What a Nanobody Needs to Grip a Marinobacter DUF2845 Protein

The surface our binder covers is a mixed one: acidic side chains lie near aromatic ones, and loops containing proline and glycine run between short strands and a helix. It belongs to a DUF2845 domain-containing protein from Marinobacter, and the binder is a nanobody, a single antibody domain that reaches its target mainly through three loops, CDR1, CDR2 and CDR3. Every structure and every outcome discussed here is calculated; none has been measured.

Target sequence: MNVTRATKVLASLTLLLTINPVMAAFRCGSALVSQGDWPLEVEERCGEPDYVATYPQTVVPGLGVVQTEEHWYYNRGPQSFIRRLVFRNGKLHREDSLGYGFYPDNAGPCTTGALQEGISEFEVVARCGQPLSRQVTWQVVTPGRAGLAHRSYPVPVEEWLYELSNTQFRRVITLRNGRVVDVESTKKPY
Starting binder sequence: EVQLVESGGGLVQAGGSLRLSCAASGFTVSRKIMTWYRQAPGKEREWVAAIYSTGFTTYADSVKGRFTISRDNSKNTVYLQMNSLKPEDTAVYYCNVRLYSLAVGRVDYWGQGTQVTVSS

Here is the predicted structure of the unmutated complex.
């Protein structure tokens, strides 16, 4: 009887050791990077990002101190997804696959209809250039299902002001966590 | 400081070949998207070819199958091999690297250009 219990304990321990290691690694071509890697190590393996969004440390009322966050974007051409590497507190935290990439001379049109929900801020800059004005606030998000014990976390919410055409109207592009969620029109003040 | 210097242009007969070079300094070519453009007299500058940091390449329809972009990382140099040249390929050819940032939007760095002339 004691041998059977010992065998089950060893099998359970072995199973626990086999389920962990691969989920923290992200591929950059033939190279791998892992959660917790330094930015220099990531750059050596993945190359320089095409675009960087930086969110400095700040204080959010009701949530407290939000640590520095940095998003690195890679355009790998129109037949691959744009990759986003998210750094928190100076360490690689996660990798996201976004929409398809683009040719160097054609990131897509800079029009209200073309700036659809889900387009990244990198794509907005590539299509539209520098905004006239930018505001950043923070929204608290409670992940997962209601009633589950999940930690709330802040995401940046941004409003970017553009003159997208030679019209009397400007556009306000709203981004949440680096992705377009709304595009509205506003009148020029003059 | 980012600098790009093109070379290898010249006069060539139709059907001939040339190889253009773009020597880069101030950054590593294998870490950036490198691009060739061209501008014929009286025309707008047009995109020709790109090589991505991954090594993937893309071409304008007018040059597909005739031109090949490549790089030599040990020399920090990008090449444009041009075969089966036509008189309409006559232009100044420019090497480019484009950077993106929120602070300045899009910034292009250009070389001085190298003249390619294709005679019939």
């Amino acid at each position: 009887m004691n041998v059977t219990r010992a065998t089950k304990v060893l099998a359970s321990l072995t199973l626990l050791l086999t389920i962990n290691p691969v989920m923290a690694a992200f591929r950059c071509g033939s190279a791998l990077v892992s959660q917790g890697d330094w930015p220099l190590e990531v750059e050596e393996r993945c190359g320089e990002p095409d675009y960087v969004a930086t969110y400095p440390q700040t204080v959010v009322p009701g949530l407290g101190v939000v640590q520095t966050e940095e998003h690195w974007y890679y355009n790998r051409g129109p037949q691959s997804f744009i990759r986003r590497l998210v750094f928190r507190n100076g360490k690689l935290h996660r990798e996201d696959s976004l929409g398809y990439g683009f040719y160097p001379d054609n990131a897509g049109p800079c029009t209200t209809g073309a700036l659809q929900e889900g387009i990244s801020e990198f794509e907005v800059v590539a299509r539209c250039g520098q905004p006239l004005s930018r505001q950043v606030t923070w929204q608290v998000v409670t992940p997962g299902r209601a009633g589950l014990a999940h930690r709330s976390y802040p995401v940046p919410v941004e409003e970017w002001l553009y003159e997208l055409s030679n019209t009397q109207f400007r556009r306000v592009i709203t981004l949440r966590n680096g992705r377009v969620v709304d595009v509205e029109s506003t009148k020029k003040p003059y | 400081e980012v600098q790009l210097v093109e070379s290898g242009g010249g006069l060539v007969q139709a059907g001939g070949s040339l190889r253009l070079s773009c020597a880069a300094s101030g950054f590593t070519v294998s870490r950036k998207i490198m691009t060739w453009y061209r501008q014929a007299p009286g025309k707008e500058r047009e995109w020709v070819a790109a090589i991505y940091s991954t090594g993937f390449t893309t071409y304008a329809d007018s040059v597909k199958g005739r031109f090949t972009i490549s790089r030599d990382n040990s020399k920090n140099t990008v090449y444009l091999q041009m075969n089966s040249l036509k008189p309409e390929d006559t232009a100044v050819y420019y090497c480019n690297v484009r950077l993106y940032s929120l602070a300045v939007g899009r910034v292009d760095y250009w070389g001085q250009g190298t003249q390619v002339t294709v005679s019939s």

Residues are numbered sequentially along each chain as shown. In the starting model, the binder's CDR1 offers Arg31 and Lys32 to the target's Glu43 and Glu48. CDR2 lies over the target's Arg76, Gly77 and Pro104, while CDR3 places Tyr100 and Leu102 against a patch that includes Tyr51, Phe122 and Trp160. This design is the first reference, and each variant is judged against the best design so far.

Let us begin in CDR3. Binder Arg106 hydrogen-bonds through its side chain to the backbone of target Ala126 and rests against that residue. What does the mutation R106Y do?

Prediction: the variant scores far below the reference, which keeps Arg106. The model finds no dependable placement for Tyr106. Tyrosine is aromatic and lacks arginine's positive charge, so it is probably a poor stand-in here.

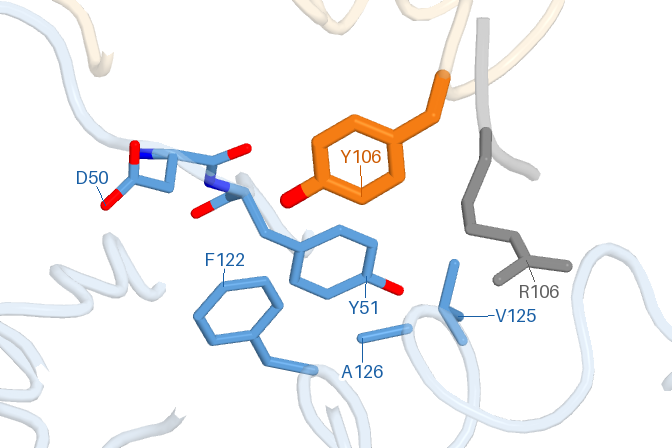
R106Y laid onto the earlier design's pose, with the old side chain in gray, the new one in orange and target residues including Phe122, Val125 and Ala126 in blue. Dashes in these pictures mark polar contacts in a single prediction; only those that persist from model to model count as bonds in the text.

Nearby in CDR3, binder Val104 only grazes target Gln130. How much does its size matter, if V104A trims it?

Prediction: the variant scores level with the reference, and Val104 stays. Ala104 makes the same glancing contact with Gln130, which suggests that little depends on this side chain.

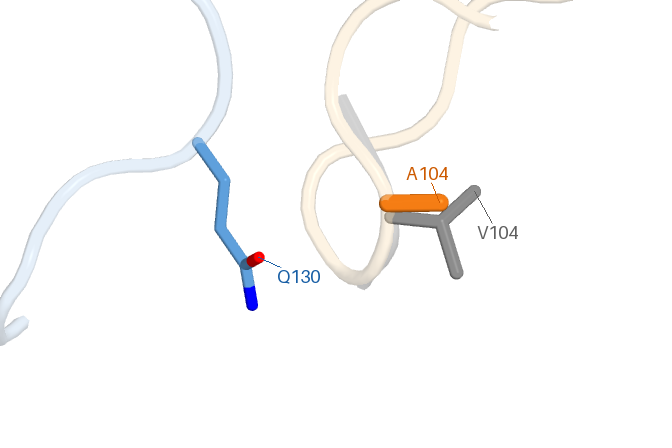
V104A beside target residue Gln130.

Now CDR2, where binder Thr54 sits against target Arg76. Does its hydroxyl group matter? The mutation T54V replaces it with a methyl group at nearly the same size.

Prediction: there is no real difference by the score, and the reference is unchanged. Val54 lightly meets Cys46, Tyr74 and Arg76 of the target. The similar size of the two side chains may be why the swap is tolerated.

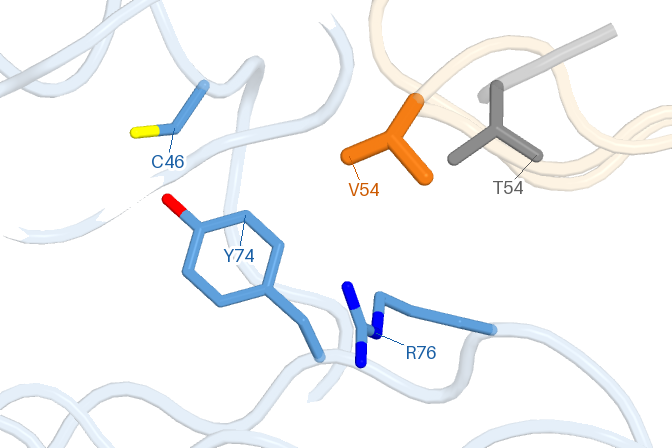
T54V with target residues Cys46, Tyr74 and Arg76.

Binder Gly105, in CDR3, has no side chain and lightly meets target Val125, Gly129 and Gln130. What follows if G105I places a bulky, greasy side chain there?

Prediction: predicted affinity falls steeply, so glycine remains. No trustworthy position emerges for Ile105. The likely reason is size: the site may have no room for a branched side chain.

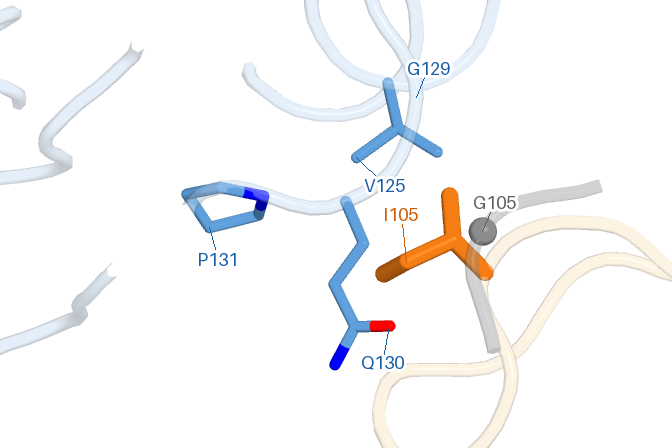
G105I with target residues Val125, Gly129, Gln130 and Pro131.

Binder Leu102, also in CDR3, lies against target Tyr51, Pro131, Arg134 and Trp160. What if L102G removes that side chain altogether?

Prediction: the variant is a poorer predicted binder, and the reference keeps Leu102. Gly102 has no reliably modelled contacts. Glycine cannot supply leucine's hydrophobic surface, which probably accounts for the drop.

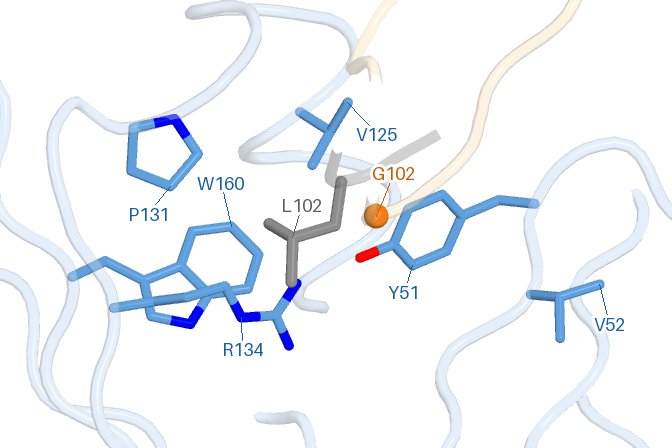
L102G with target residues including Tyr51, Pro131, Arg134 and Trp160.

In CDR1, binder Ile33 makes only slight contact with target Asp50, Asn75 and Pro104. How does an aromatic side chain fare there, through I33Y?

Prediction: the variant is superior by the score and becomes the new reference. Tyr33 now rests against Pro104, a pairing that suits an aromatic ring and may contribute to the gain. Other contacts shift too: Arg31 gains a backbone-to-backbone hydrogen bond with Glu48, and Thr35 reaches Pro104, while Arg106 loses its contacts with Ala126.

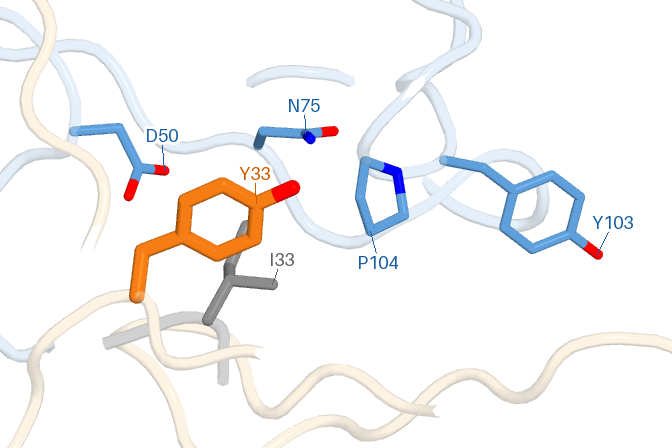
I33Y with target residues Asp50, Asn75, Tyr103 and Pro104.

Binder Tyr52, in CDR2, spreads over target Asn75, Arg76 and Gly77, and its side chain hydrogen-bonds to the backbone of Phe102. Can a small polar residue do the job, as in Y52N?

Prediction: the variant scores far below the reference, so Tyr52 stays. Asn52 hydrogen-bonds to the backbone of Arg76 but keeps none of the tyrosine's packing. Contacts from Arg31 and Lys32 to Glu48 vanish as well. Losing a large aromatic surface is the probable cause.

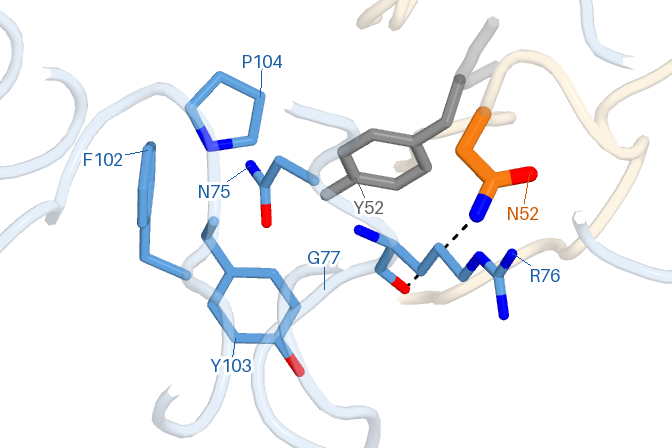
Y52N with target residues including Asn75, Arg76, Gly77 and Phe102.

Binder Tyr100, in CDR3, touches target Asp50, Tyr51, Phe122 and Ala126. Methionine is also large and hydrophobic, but it is flexible and has no ring. Is Y100M an adequate replacement?

Prediction: predicted affinity falls, and the reference retains Tyr100. Met100 still meets Phe122 and Ala126 but no longer Asp50 or Tyr51. The aromatic ring seems to suit this mixed patch better than a purely greasy chain.

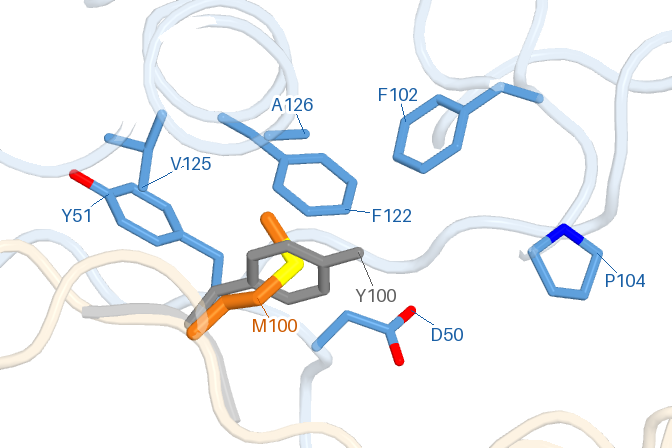
Y100M with target residues including Asp50, Tyr51, Phe122 and Ala126.

Back in CDR2, binder Thr58 rests against target Tyr103. The mutation T58S removes a single methyl group. Is so small a change visible at all?

Prediction: it is, and the variant scores above the reference, so Ser58 is carried forward. Ser58 still sits against Tyr103, while Tyr52 loses its hydrogen bond to the backbone of Phe102. These contacts do not explain the improvement.

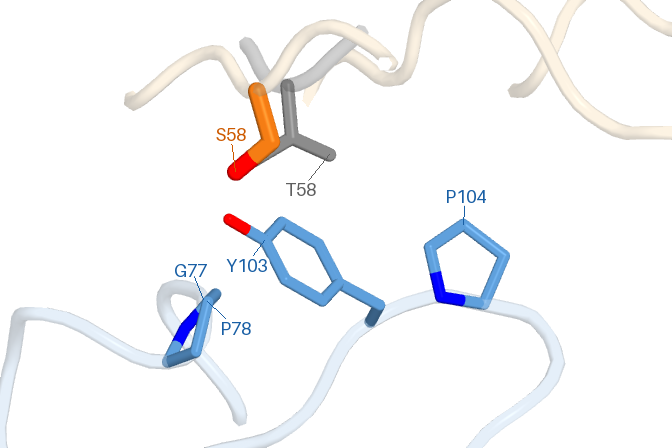
T58S with target residues Gly77, Pro78, Tyr103 and Pro104.

Binder Tyr52 still covers target Asn75, Arg76 and Gly77. Since Arg76 is positively charged, could an acidic partner serve instead, as in Y52D?

Prediction: the variant is much inferior by the score, and tyrosine stays. Asp52 gets no convincing placement. As with asparagine, the aromatic surface is gone, and a negative charge near Arg76 does not appear to make up for it.

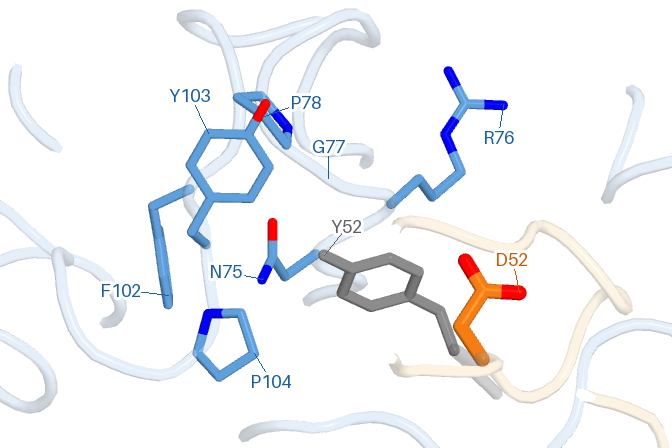
Y52D laid onto the earlier design's pose, with target residues including Asn75, Arg76, Gly77 and Phe102.

Binder Arg98, in CDR3, forms a salt bridge with target Asp105, and its side chain hydrogen-bonds to the backbone of Pro104. What happens when R98E reverses the charge?

Prediction: predicted affinity falls sharply, and the reference holds on to Arg98. The model offers no credible position for Glu98. Two negative charges repel, so glutamate is probably unwelcome beside Asp105.

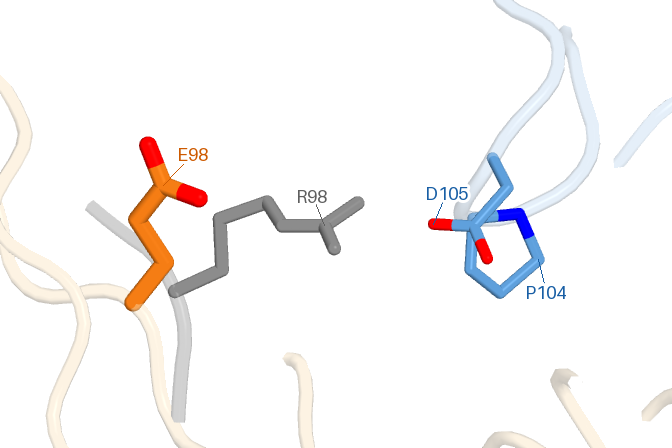
R98E laid onto the earlier design's pose, with target residues Pro104 and Asp105.

Binder Phe56, in CDR2, lies against target Gly29, Arg76 and Ser80. Does the binder depend on this large ring? The mutation F56G takes it away.

Prediction: the variant is a better predicted binder and becomes the reference. Gly56 itself has no steady contact with the target. Elsewhere, Trp47 gains a hydrogen bond to the backbone of Pro104, Ala50 meets Pro104, and Arg106 forms a salt bridge with Asp105, while Arg98 gives up its bond to the backbone of Pro104. Perhaps these new contacts outweigh the lost ring.

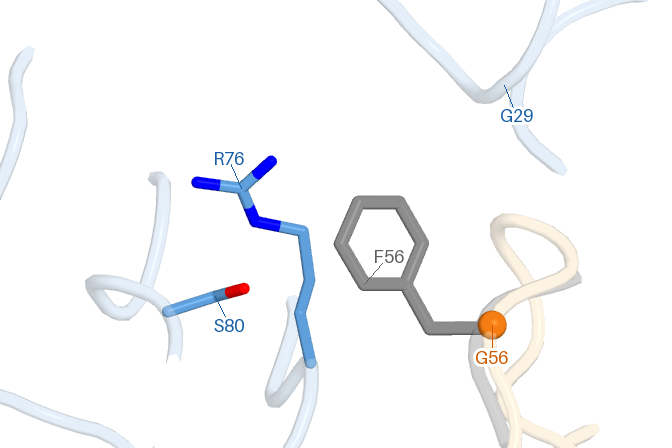
F56G with target residues Gly29, Arg76 and Ser80.

Binder Ser53, in CDR2, sits against target Gly47 and hydrogen-bonds through its side chain to the backbone of Glu48. Asparagine is larger and also polar. Does S53N improve on it?

Prediction: the variant scores below the reference, so serine stays. Yet Asn53 makes more contacts of its own, adding Glu48, Tyr74 and a hydrogen bond to Asp50. Meanwhile Trp47 loses its bond to the backbone of Pro104, Ala50 its contact there, and Arg106 its salt bridge. The bulkier side chain may disturb its neighbours more than it helps.

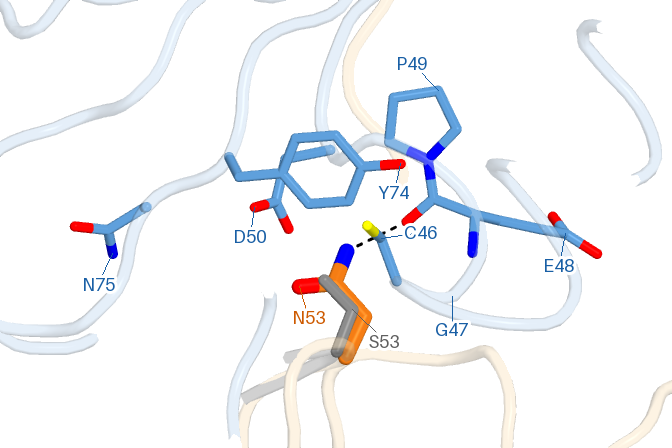
S53N with target residues including Gly47, Glu48, Asp50 and Tyr74.

The reference has changed since G105I was first examined, though binder Gly105 still only brushes target Val125, Gly129 and Gln130. Does the same mutation fare differently in this new setting?

Prediction: it does not; the variant again scores far below the reference, and Gly105 remains. Once more Ile105 has no secure placement, which is consistent with a site too tight for a bulky side chain.

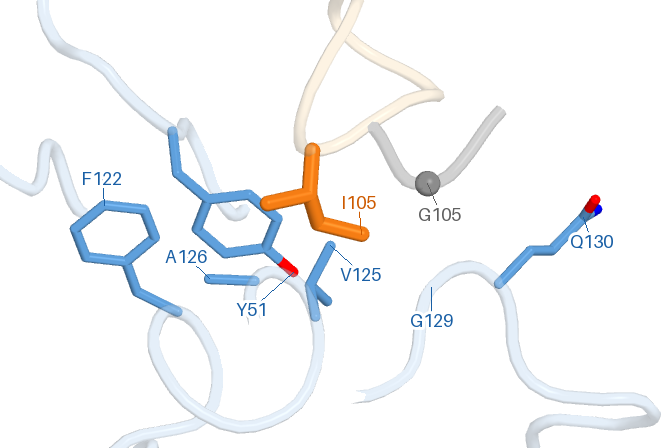
G105I laid onto the earlier design's pose, with target residues including Val125, Ala126, Gly129 and Gln130.

Binder Arg98 keeps its salt bridge with target Asp105. Glutamine is polar but uncharged. Is polarity enough, as R98Q asks?

Prediction: the variant is inferior by the score, and arginine stays. Gln98 merely skims Pro104, and the salt bridge is gone. The loss of positive charge is the likely reason.

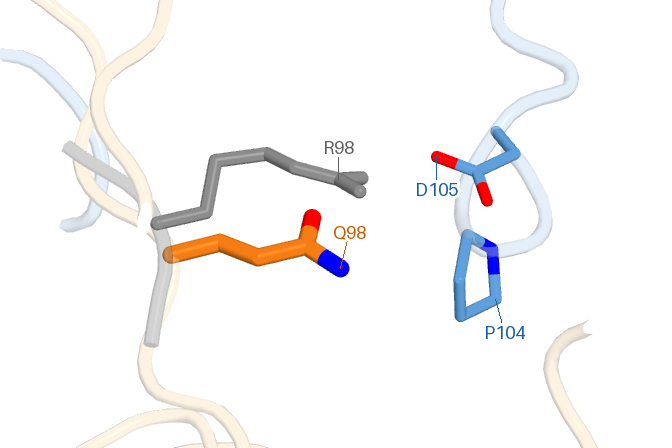
R98Q with target residues Pro104 and Asp105.

Finally, binder Ala50, in CDR2, rests against target Pro104. Would a longer hydrophobic side chain, from A50M, serve better?

Prediction: the variant is a poorer predicted binder, and Ala50 stays in the reference. Met50 touches both Tyr103 and Pro104, but Arg31 loses its packing on Glu43, Thr35 its contact with Pro104, and Trp47 its hydrogen bond to the backbone of Pro104. The extra bulk probably upsets its surroundings.

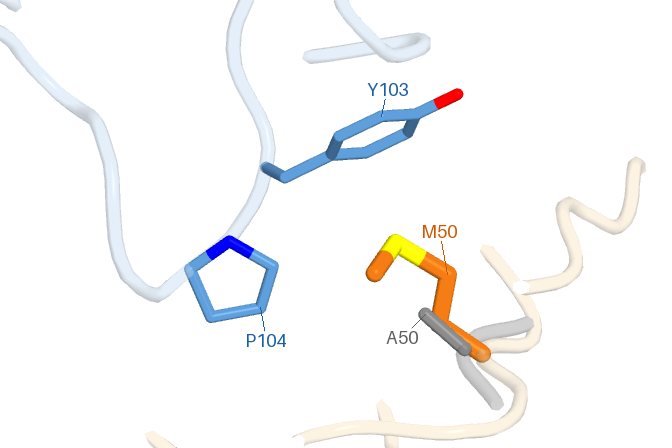
A50M with target residues Tyr103 and Pro104.

The best design overall is therefore the starting nanobody carrying I33Y/T58S/F56G. It scores far above the start, and its modelled interface is confident.

Final binder sequence: EVQLVESGGGLVQAGGSLRLSCAASGFTVSRKYMTWYRQAPGKEREWVAAIYSTGGTSYADSVKGRFTISRDNSKNTVYLQMNSLKPEDTAVYYCNVRLYSLAVGRVDYWGQGTQVTVSS

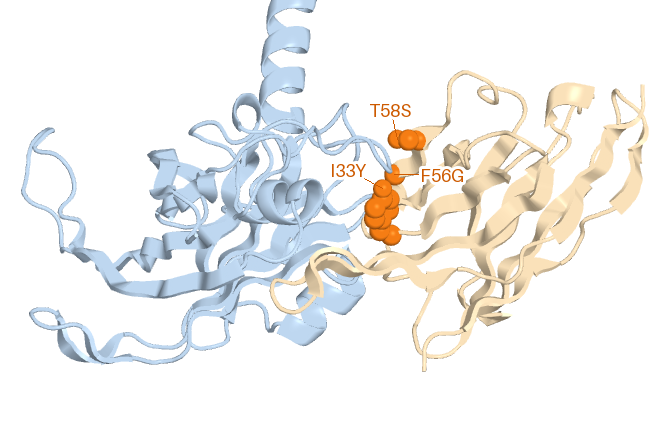
The whole final complex, with the target in pale blue, the binder in pale orange and the side chains that differ from the start shown as orange spheres.

What, then, does this target want from a binder? The predictions favor an aromatic side chain at position 52, over target Asn75, Arg76 and Gly77, where both asparagine and aspartate fare far worse. They favor tyrosine over methionine at 100, against Tyr51 and Phe122, and leucine over glycine at 102, near Trp160. Position 98 calls for positive charge facing Asp105: the neutral replacement is worse, and the acidic one far worse. Arginine also looks valuable at 106, though only tyrosine is tested against it.

Small residues matter too. Glycine at 105, serine at 53 and alanine at 50 are each favored over the bulkier residue tried, even where the larger side chain gains contacts of its own. Positions 54 and 104 tolerate the similar or smaller residues tried.

Some lessons stay tentative. Tyrosine at 33 and serine at 58 are favored, but the contacts leave the serine unexplained, and Tyr33 is not among the contacts listed for the final model. Glycine at 56 suggests that a large ring there is dispensable. Arg31 and Lys32 pair with Glu43 and Glu48, a sensible match of charges that no variant tests. Above all, the predictions advise against acid beside Asp105, bulk at position 105 and the loss of the aromatic ring at 52.